# Reshaping a minibinder for a Nostoc DUF4440 protein

A tryptophan lies on a strand of this target, a DUF4440 domain-containing protein from Nostoc, with several binder side chains gathered around its broad ring. The site extends from there across neighboring strands to a helical stretch. The binder, 85 residues long, meets it with three helices, the first making most of the contact.

Target sequence: MGASGRRYSRQYVLDEMEKRYASPEEDTWQTRDFHCLEIAAENYLVTYTLIQGTRITRRSTIWRQTPQGWKIVYHQGTVVENA

Starting binder: MDLKEALDDFDSNASFFILILVKKYGIKNEKELNKFRNKALREFFKFSKEYLKDYDLSDEEIMKFMEKLFDKVVDFVAKLIKEEN

Predicted starting complex, target first:
Amino acid sequence: MGASGRRYSRQYVLDEMEKRYASPEEDTWQTRDFHCLEIAAENYLVTYTLIQGTRITRRSTIWRQTPQGWKIVYHQGTVVENA
Amino acid sequence: MDLKEALDDFDSNASFFILILVKKYGIKNEKELNKFRNKALREFFKFSKEYLKDYDLSDEEIMKFMEKLFDKVVDFVAKLIKEEN
């Protein structure tokens, strides 16, 4: 018997995905101060504050539109500990 | 990365993508957003295949997931558009 397979087997992933969409949607997050700025041609900086219960993070993501499709070229999340 | 954490990031990325399109195309309301839904879905599907490539999912499985995710995201974004306008 070989070593255990990958932690994320195909079936495990499928089961998790079905759970996400079989249950009623839970509104588990709120956003504040959403901004989208085209920082250069075909490059968009998206920033916002995400609130998930007691966890508050600031998110920054740069999306680039390319001939091969959209790509995330930068992502930063920072936990905000003081309200 | 934990699978649940990766899927949470994926859900957030779908929201970011739709919000970029709202900004890029000047979408003002839910009716306009729904007109772009299928185009956005197809573009995000390309992103999703690359993002999810290590999970050995079929195109059909990814699309099924994406369609349900987009219903949730479109509703969320429509509320944000309403609040800004």

All structures and outcomes here are computed rather than measured, with each effect found by comparing how predicted interfaces score. Every step makes its replacements in the template, meaning the best design so far.

## Step 1: tyrosine in place of Glu61

With tyrosine in place of the binder's Glu61, predicted affinity is lower. The glutamate, on the third helix, forms a salt bridge with target Arg10 and rests against target Leu14. Tyrosine keeps the leucine contact but has no negative charge to offer the arginine, which probably explains the loss. Glu61 stays.

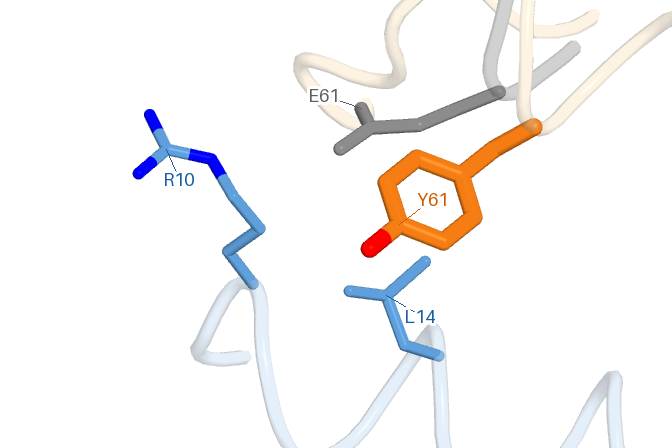
Tyrosine in place of Glu61, with the old side chain gray, the new one orange, and target Arg10 and Leu14 blue. The close-ups each come from a single predicted structure, whose polar contacts are dashed; the description keeps to bonds found in a majority of the models.

## Step 2: tyrosine in place of Leu19, arginine in place of Lys24

Putting tyrosine in place of Leu19 and arginine in place of Lys24, both on the binder's first helix, leaves predicted affinity about the same. The tyrosine retains target Phe34 and also reaches Cys36. The arginine trades lysine's hydrogen bond to target Gln65 for a salt bridge with target Glu42. Contacts elsewhere both come and go, and neither replacement is kept.

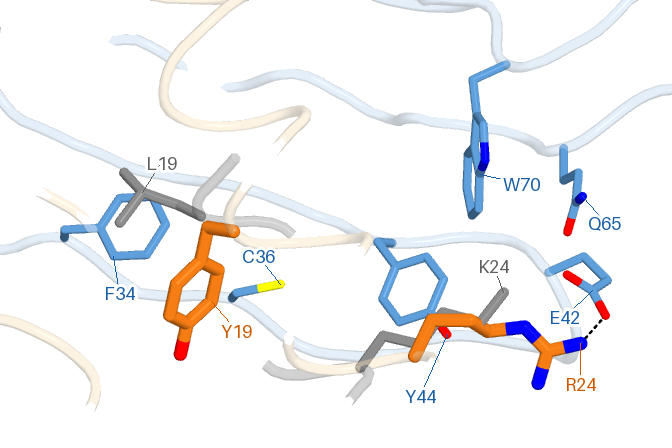
Tyrosine in place of Leu19 and arginine in place of Lys24, with target Phe34, Cys36, Glu42 and Gln65.

## Step 3: leucine in place of Ile27

Leucine in place of the binder's Ile27 is computed to be unfavorable. This loop residue has no consistent contact with the target, yet the variant cannot be placed reliably on the site. The contacts do not explain the result, and the template keeps isoleucine.

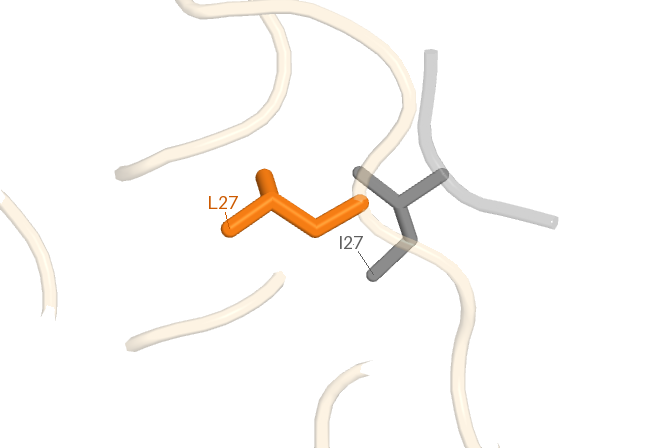
Leucine in place of Ile27, with no target residue near enough to draw.

## Step 4: isoleucine in place of Leu21

Isoleucine in place of Leu21, on the binder's first helix, is about even by the score. Leucine lies against target Trp70, whereas its differently branched isomer only grazes the ring. A new hydrogen bond between binder Ser12 and target Tyr48 may offset the looser fit. The template is unchanged.

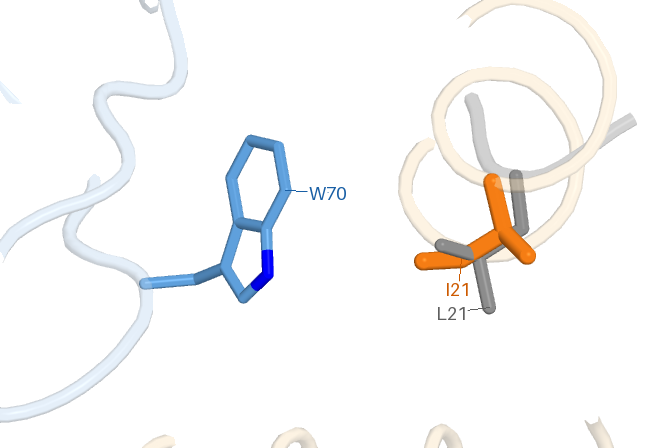
Isoleucine in place of Leu21, beside target Trp70.

## Step 5: valine in place of Leu3

Predicted binding hardly changes with valine in place of Leu3, near the start of the binder's first helix. Leucine nestles among target Tyr8, Tyr12, Val13 and Glu16, with a backbone hydrogen bond to Tyr8. The shorter valine keeps only Tyr12 and Val13, while binder Lys4 picks up Glu16. This end of the interface seems forgiving, but Leu3 stays.

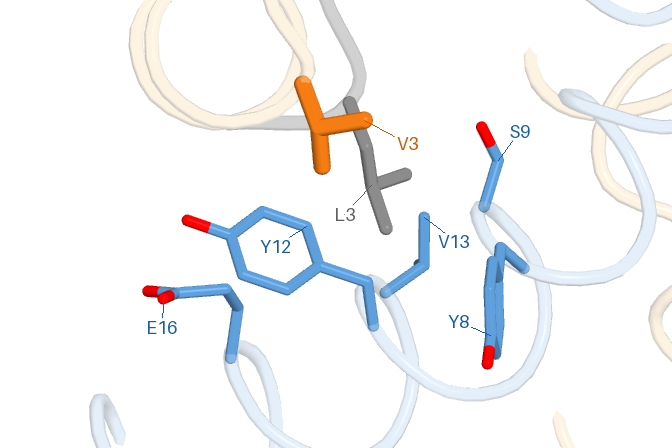
Valine in place of Leu3, among target Tyr8, Tyr12, Val13 and Glu16.

## Step 6: isoleucine in place of Ser15, valine in place of Lys23

The design with isoleucine in place of Ser15 and valine in place of Lys23 is a far better predicted binder. Both positions are on its first helix. Serine only brushes target Trp29, but isoleucine settles against both Trp29 and Phe34. Valine preserves lysine's contact with target Cys36 and adds Tyr44. Binder Phe76 also gains contact with target Glu26 and Phe34.

Each replacement sets a nonpolar side chain against aromatic surface, a plausible source of the gain, though the credit cannot be divided between them. Both enter the template.

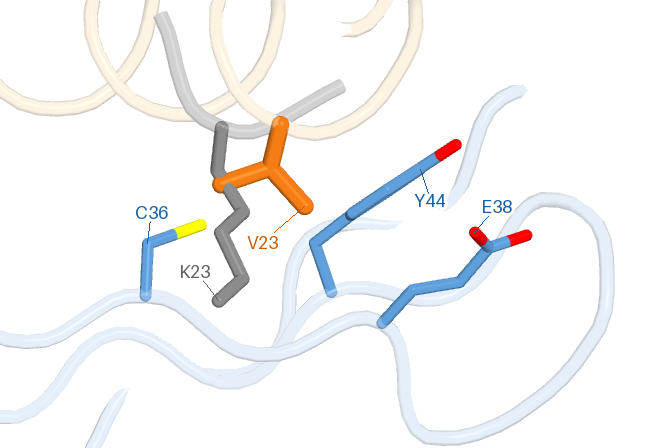
Valine in place of Lys23, near target Cys36, Glu38 and Tyr44.

## Step 7: glutamate in place of Phe16

Glutamate in place of Phe16, midway along the binder's first helix, is predicted to improve binding. Phenylalanine touches target Phe34, Val46, Tyr48 and Trp63. Glutamate gives up Phe34, keeps the others, and forms hydrogen bonds to target Tyr48, Thr61 and Trp63.

This patch looks greasy, but tyrosine and threonine carry hydroxyls and tryptophan has a ring NH. A side chain that accepts their hydrogen bonds apparently suits it better than a bare ring does. Glu16 is carried forward.

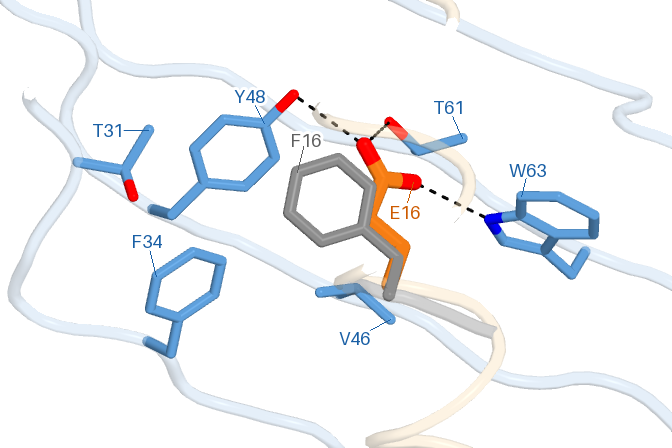
Glutamate in place of Phe16, with target Phe34, Val46, Tyr48, Thr61 and Trp63.

## Step 8: glutamine in place of Glu16

Glutamine in place of the binder's new Glu16 is computed to be roughly neutral. The amide also hydrogen-bonds to target Tyr48, Thr61 and Trp63, although it no longer packs against Thr61. Since an uncharged side chain does about as well, hydrogen bonding probably matters more here than charge. The template retains glutamate.

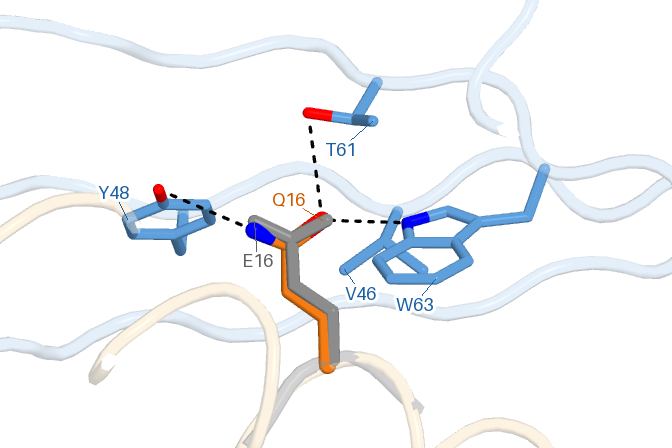
Glutamine in place of binder Glu16, facing target Val46, Tyr48, Thr61 and Trp63.

## Step 9: leucine in place of Ser12

Predicted affinity is higher with leucine in place of Ser12, one helical turn from binder Glu16. Serine contacts only target Tyr48, while leucine spans Trp29, Tyr48 and Leu50, likely covering nonpolar surface that serine is too small to reach. The surroundings adjust too: target Trp29 gains binder Asp8 as a neighbor and loses binder Leu69 and Lys72, and binder Lys4 hydrogen-bonds to target Thr28. Leu12 joins the template.

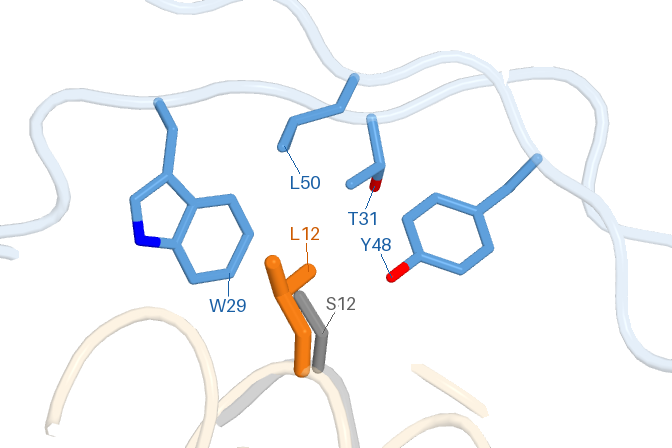
Leucine in place of Ser12, with target Trp29, Thr31, Tyr48 and Leu50.

## Step 10: glutamate in place of both Leu7 and Ile20

With glutamate in place of both Leu7 and Ile20 on its first helix, the binder is far inferior by the score. Leu7 normally leans on target Met17 and Arg20, and Ile20 sits among target Cys36, Tyr44, Val46, Trp63 and Trp70. The variant has no dependable placement, so its contacts are unknown. Charge at these packing positions is probably costly, but this step cannot apportion the blame. Both replacements are dropped.

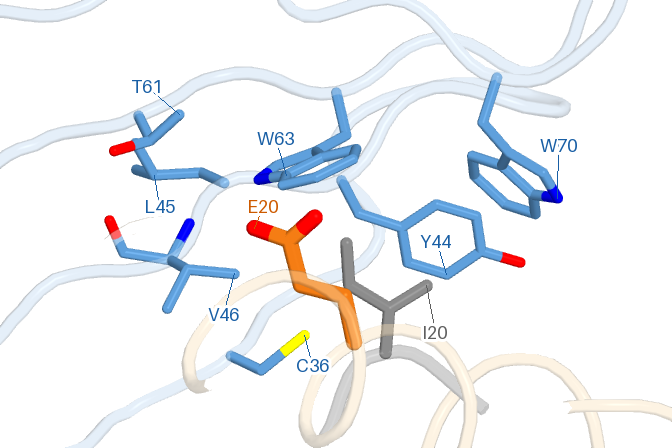
Glutamate in place of Ile20, with the variant overlaid on the earlier design's pose beside target Cys36, Tyr44, Val46, Trp63 and Trp70.

## Step 11: asparagine in place of Arg42, glycine in place of Asp56

Asparagine in place of the binder's Arg42, together with glycine in place of its Asp56, makes little difference to predicted binding. Position 42, on the second helix, has no lasting target contact in either form. At loop position 56, glycine loses aspartate's packing against target Arg10 but keeps the backbone hydrogen bond to it. Neither is adopted.

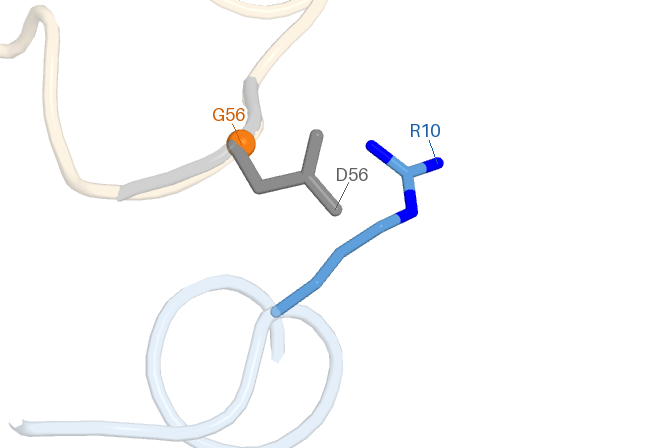
Glycine in place of Asp56, next to target Arg10.

## Step 12: leucine in place of Tyr55, glycine in place of Asp56

A binder with leucine in place of Tyr55 and glycine in place of Asp56 scores about level with the template. In this loop, leucine touches target Val13 as tyrosine does, suggesting that the ring is dispensable. Glycine again holds the backbone bond to target Arg10. Some contacts elsewhere lapse, including binder Lys24's salt bridge to target Glu42. The template stands.

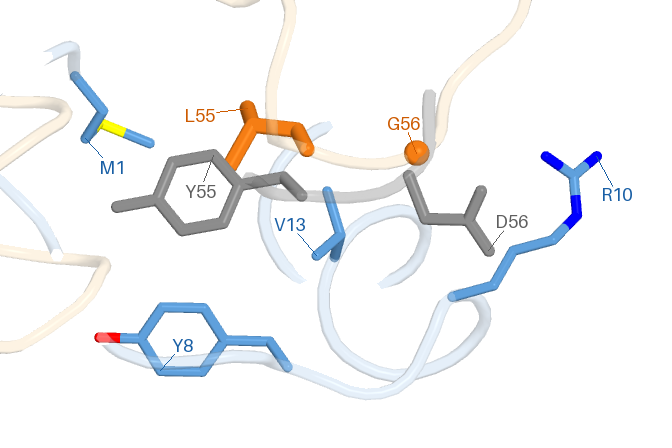
Leucine in place of Tyr55 and glycine in place of Asp56, near target Tyr8, Arg10 and Val13.

## Step 13: histidine in place of Phe10, valine in place of Ile15

Predicted affinity holds roughly steady with histidine in place of Phe10 and valine in place of Ile15, on the binder's first helix. Either ring at position 10 only skims target Tyr21. Valine still reaches target Trp29 and Phe34, so a smaller branched side chain may suffice, perhaps helped by binder Val73 and Phe76 meeting Trp29. The pair is not kept.

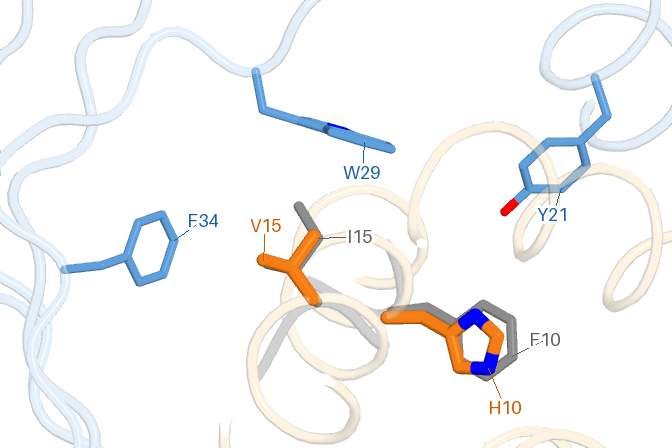
Histidine in place of Phe10 and valine in place of Ile15, with target Tyr21, Trp29 and Phe34.

## Step 14: glycine in place of Asp56

On its own, glycine in place of the binder's Asp56 is predicted to leave binding much as it is. The packing against target Arg10 goes, while the backbone hydrogen bond remains. As the paired replacements suggest, this side chain seems to add little. Asp56 stays.

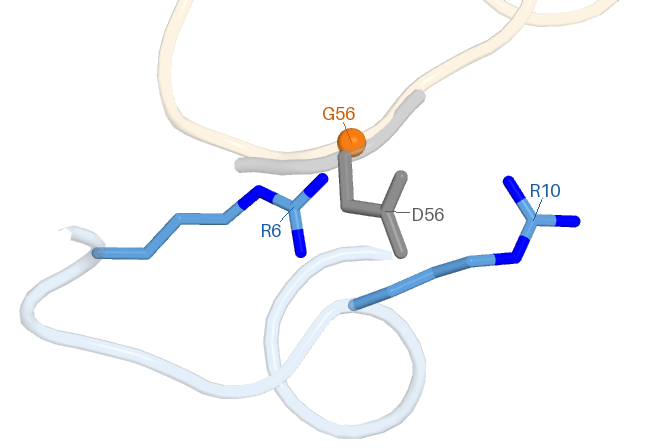
Glycine in place of Asp56, with target Arg6 and Arg10.

## Step 15: glutamate in place of Ile20

Glutamate in place of Ile20, now alone, gives a far poorer predicted binder. Isoleucine fills the patch formed by target Cys36, Tyr44, Val46, Trp63 and Trp70. Glutamate finds no stable contact, and the binder shifts on the target.

This replacement could by itself account for step 10, leaving the effect of glutamate at position 7 unknown. Burying a carboxylate means stripping away its water. At binder position 16, hydrogen bonds presumably repay that cost, while one turn along they apparently do not. Ile20 remains.

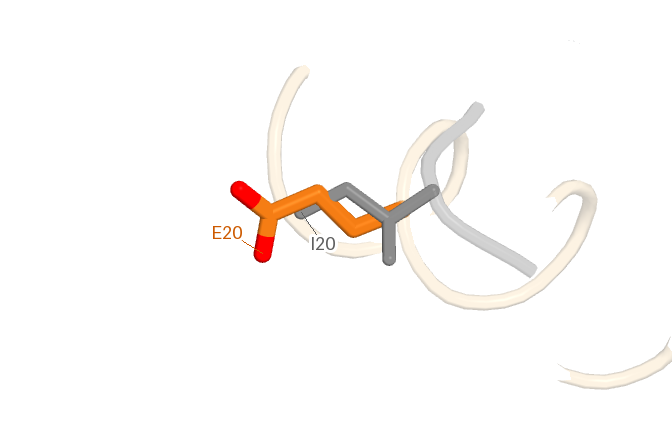
Glutamate in place of Ile20, with the old binder overlaid on the new pose and no target residue near enough to draw.

## Step 16: glutamine in place of Phe76

Glutamine in place of Phe76, on the binder's third helix, is comparable by the score. The ring's contact with target Phe34 is lost, and glutamine merely brushes target Asp27. In the template, binder Ile15, Leu19 and Leu80 also cover Phe34, which may make the ring redundant. The replacement is not carried forward.

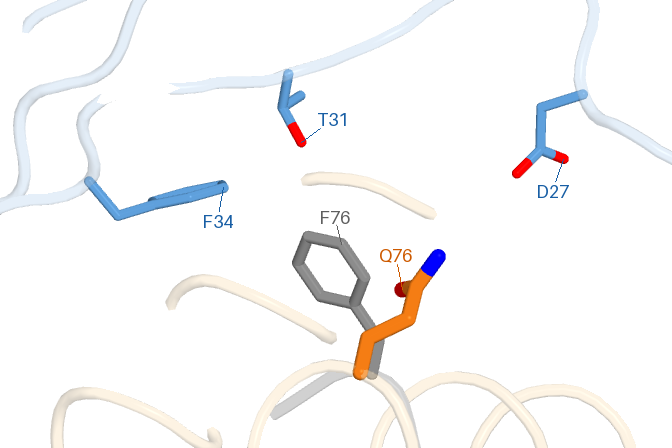
Glutamine in place of Phe76, near target Asp27, Thr31 and Phe34.

## The resulting design

The best design is the template from step 9, with leucine in place of Ser12, isoleucine in place of Ser15, glutamate in place of Phe16 and valine in place of Lys23. It is a far better predicted binder than the starting design, and its interface is modelled with confidence.

Final binder: MDLKEALDDFDLNAIEFILILVVKYGIKNEKELNKFRNKALREFFKFSKEYLKDYDLSDEEIMKFMEKLFDKVVDFVAKLIKEEN

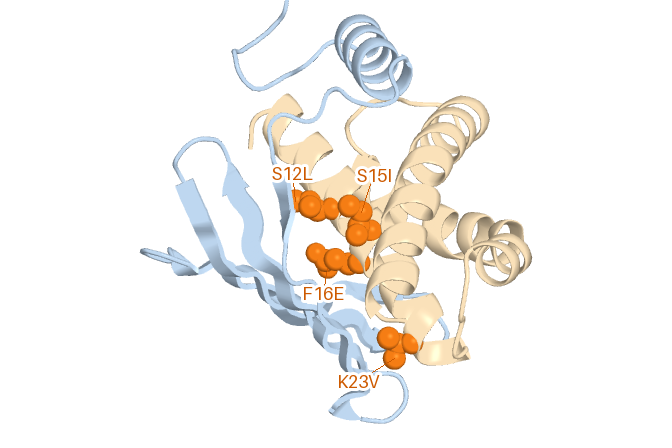
The whole final complex, with the target pale blue, the binder pale orange and the replaced side chains as orange spheres.

## What this target wants

The predictions favor a first helix that lays nonpolar side chains across the target's strands and neighboring loops. They prefer leucine at binder position 12, against target Trp29, Tyr48 and Leu50, and isoleucine at 20, against target Val46, Trp63 and Trp70. Branched nonpolar residues at 15 and 23 are favored as a pair. Amid these, position 16 does best with glutamate or glutamine, hydrogen-bonded to target Tyr48, Thr61 and Trp63.

On the target's helical side, the predictions favor keeping binder Glu61 paired with target Arg10. Binder positions 3, 21, 55, 56 and 76 tolerate the replacements tried. The changes to avoid are tyrosine at 61, leucine at 27 and, above all, glutamate at 20, where the modelled interface calls for nonpolar packing.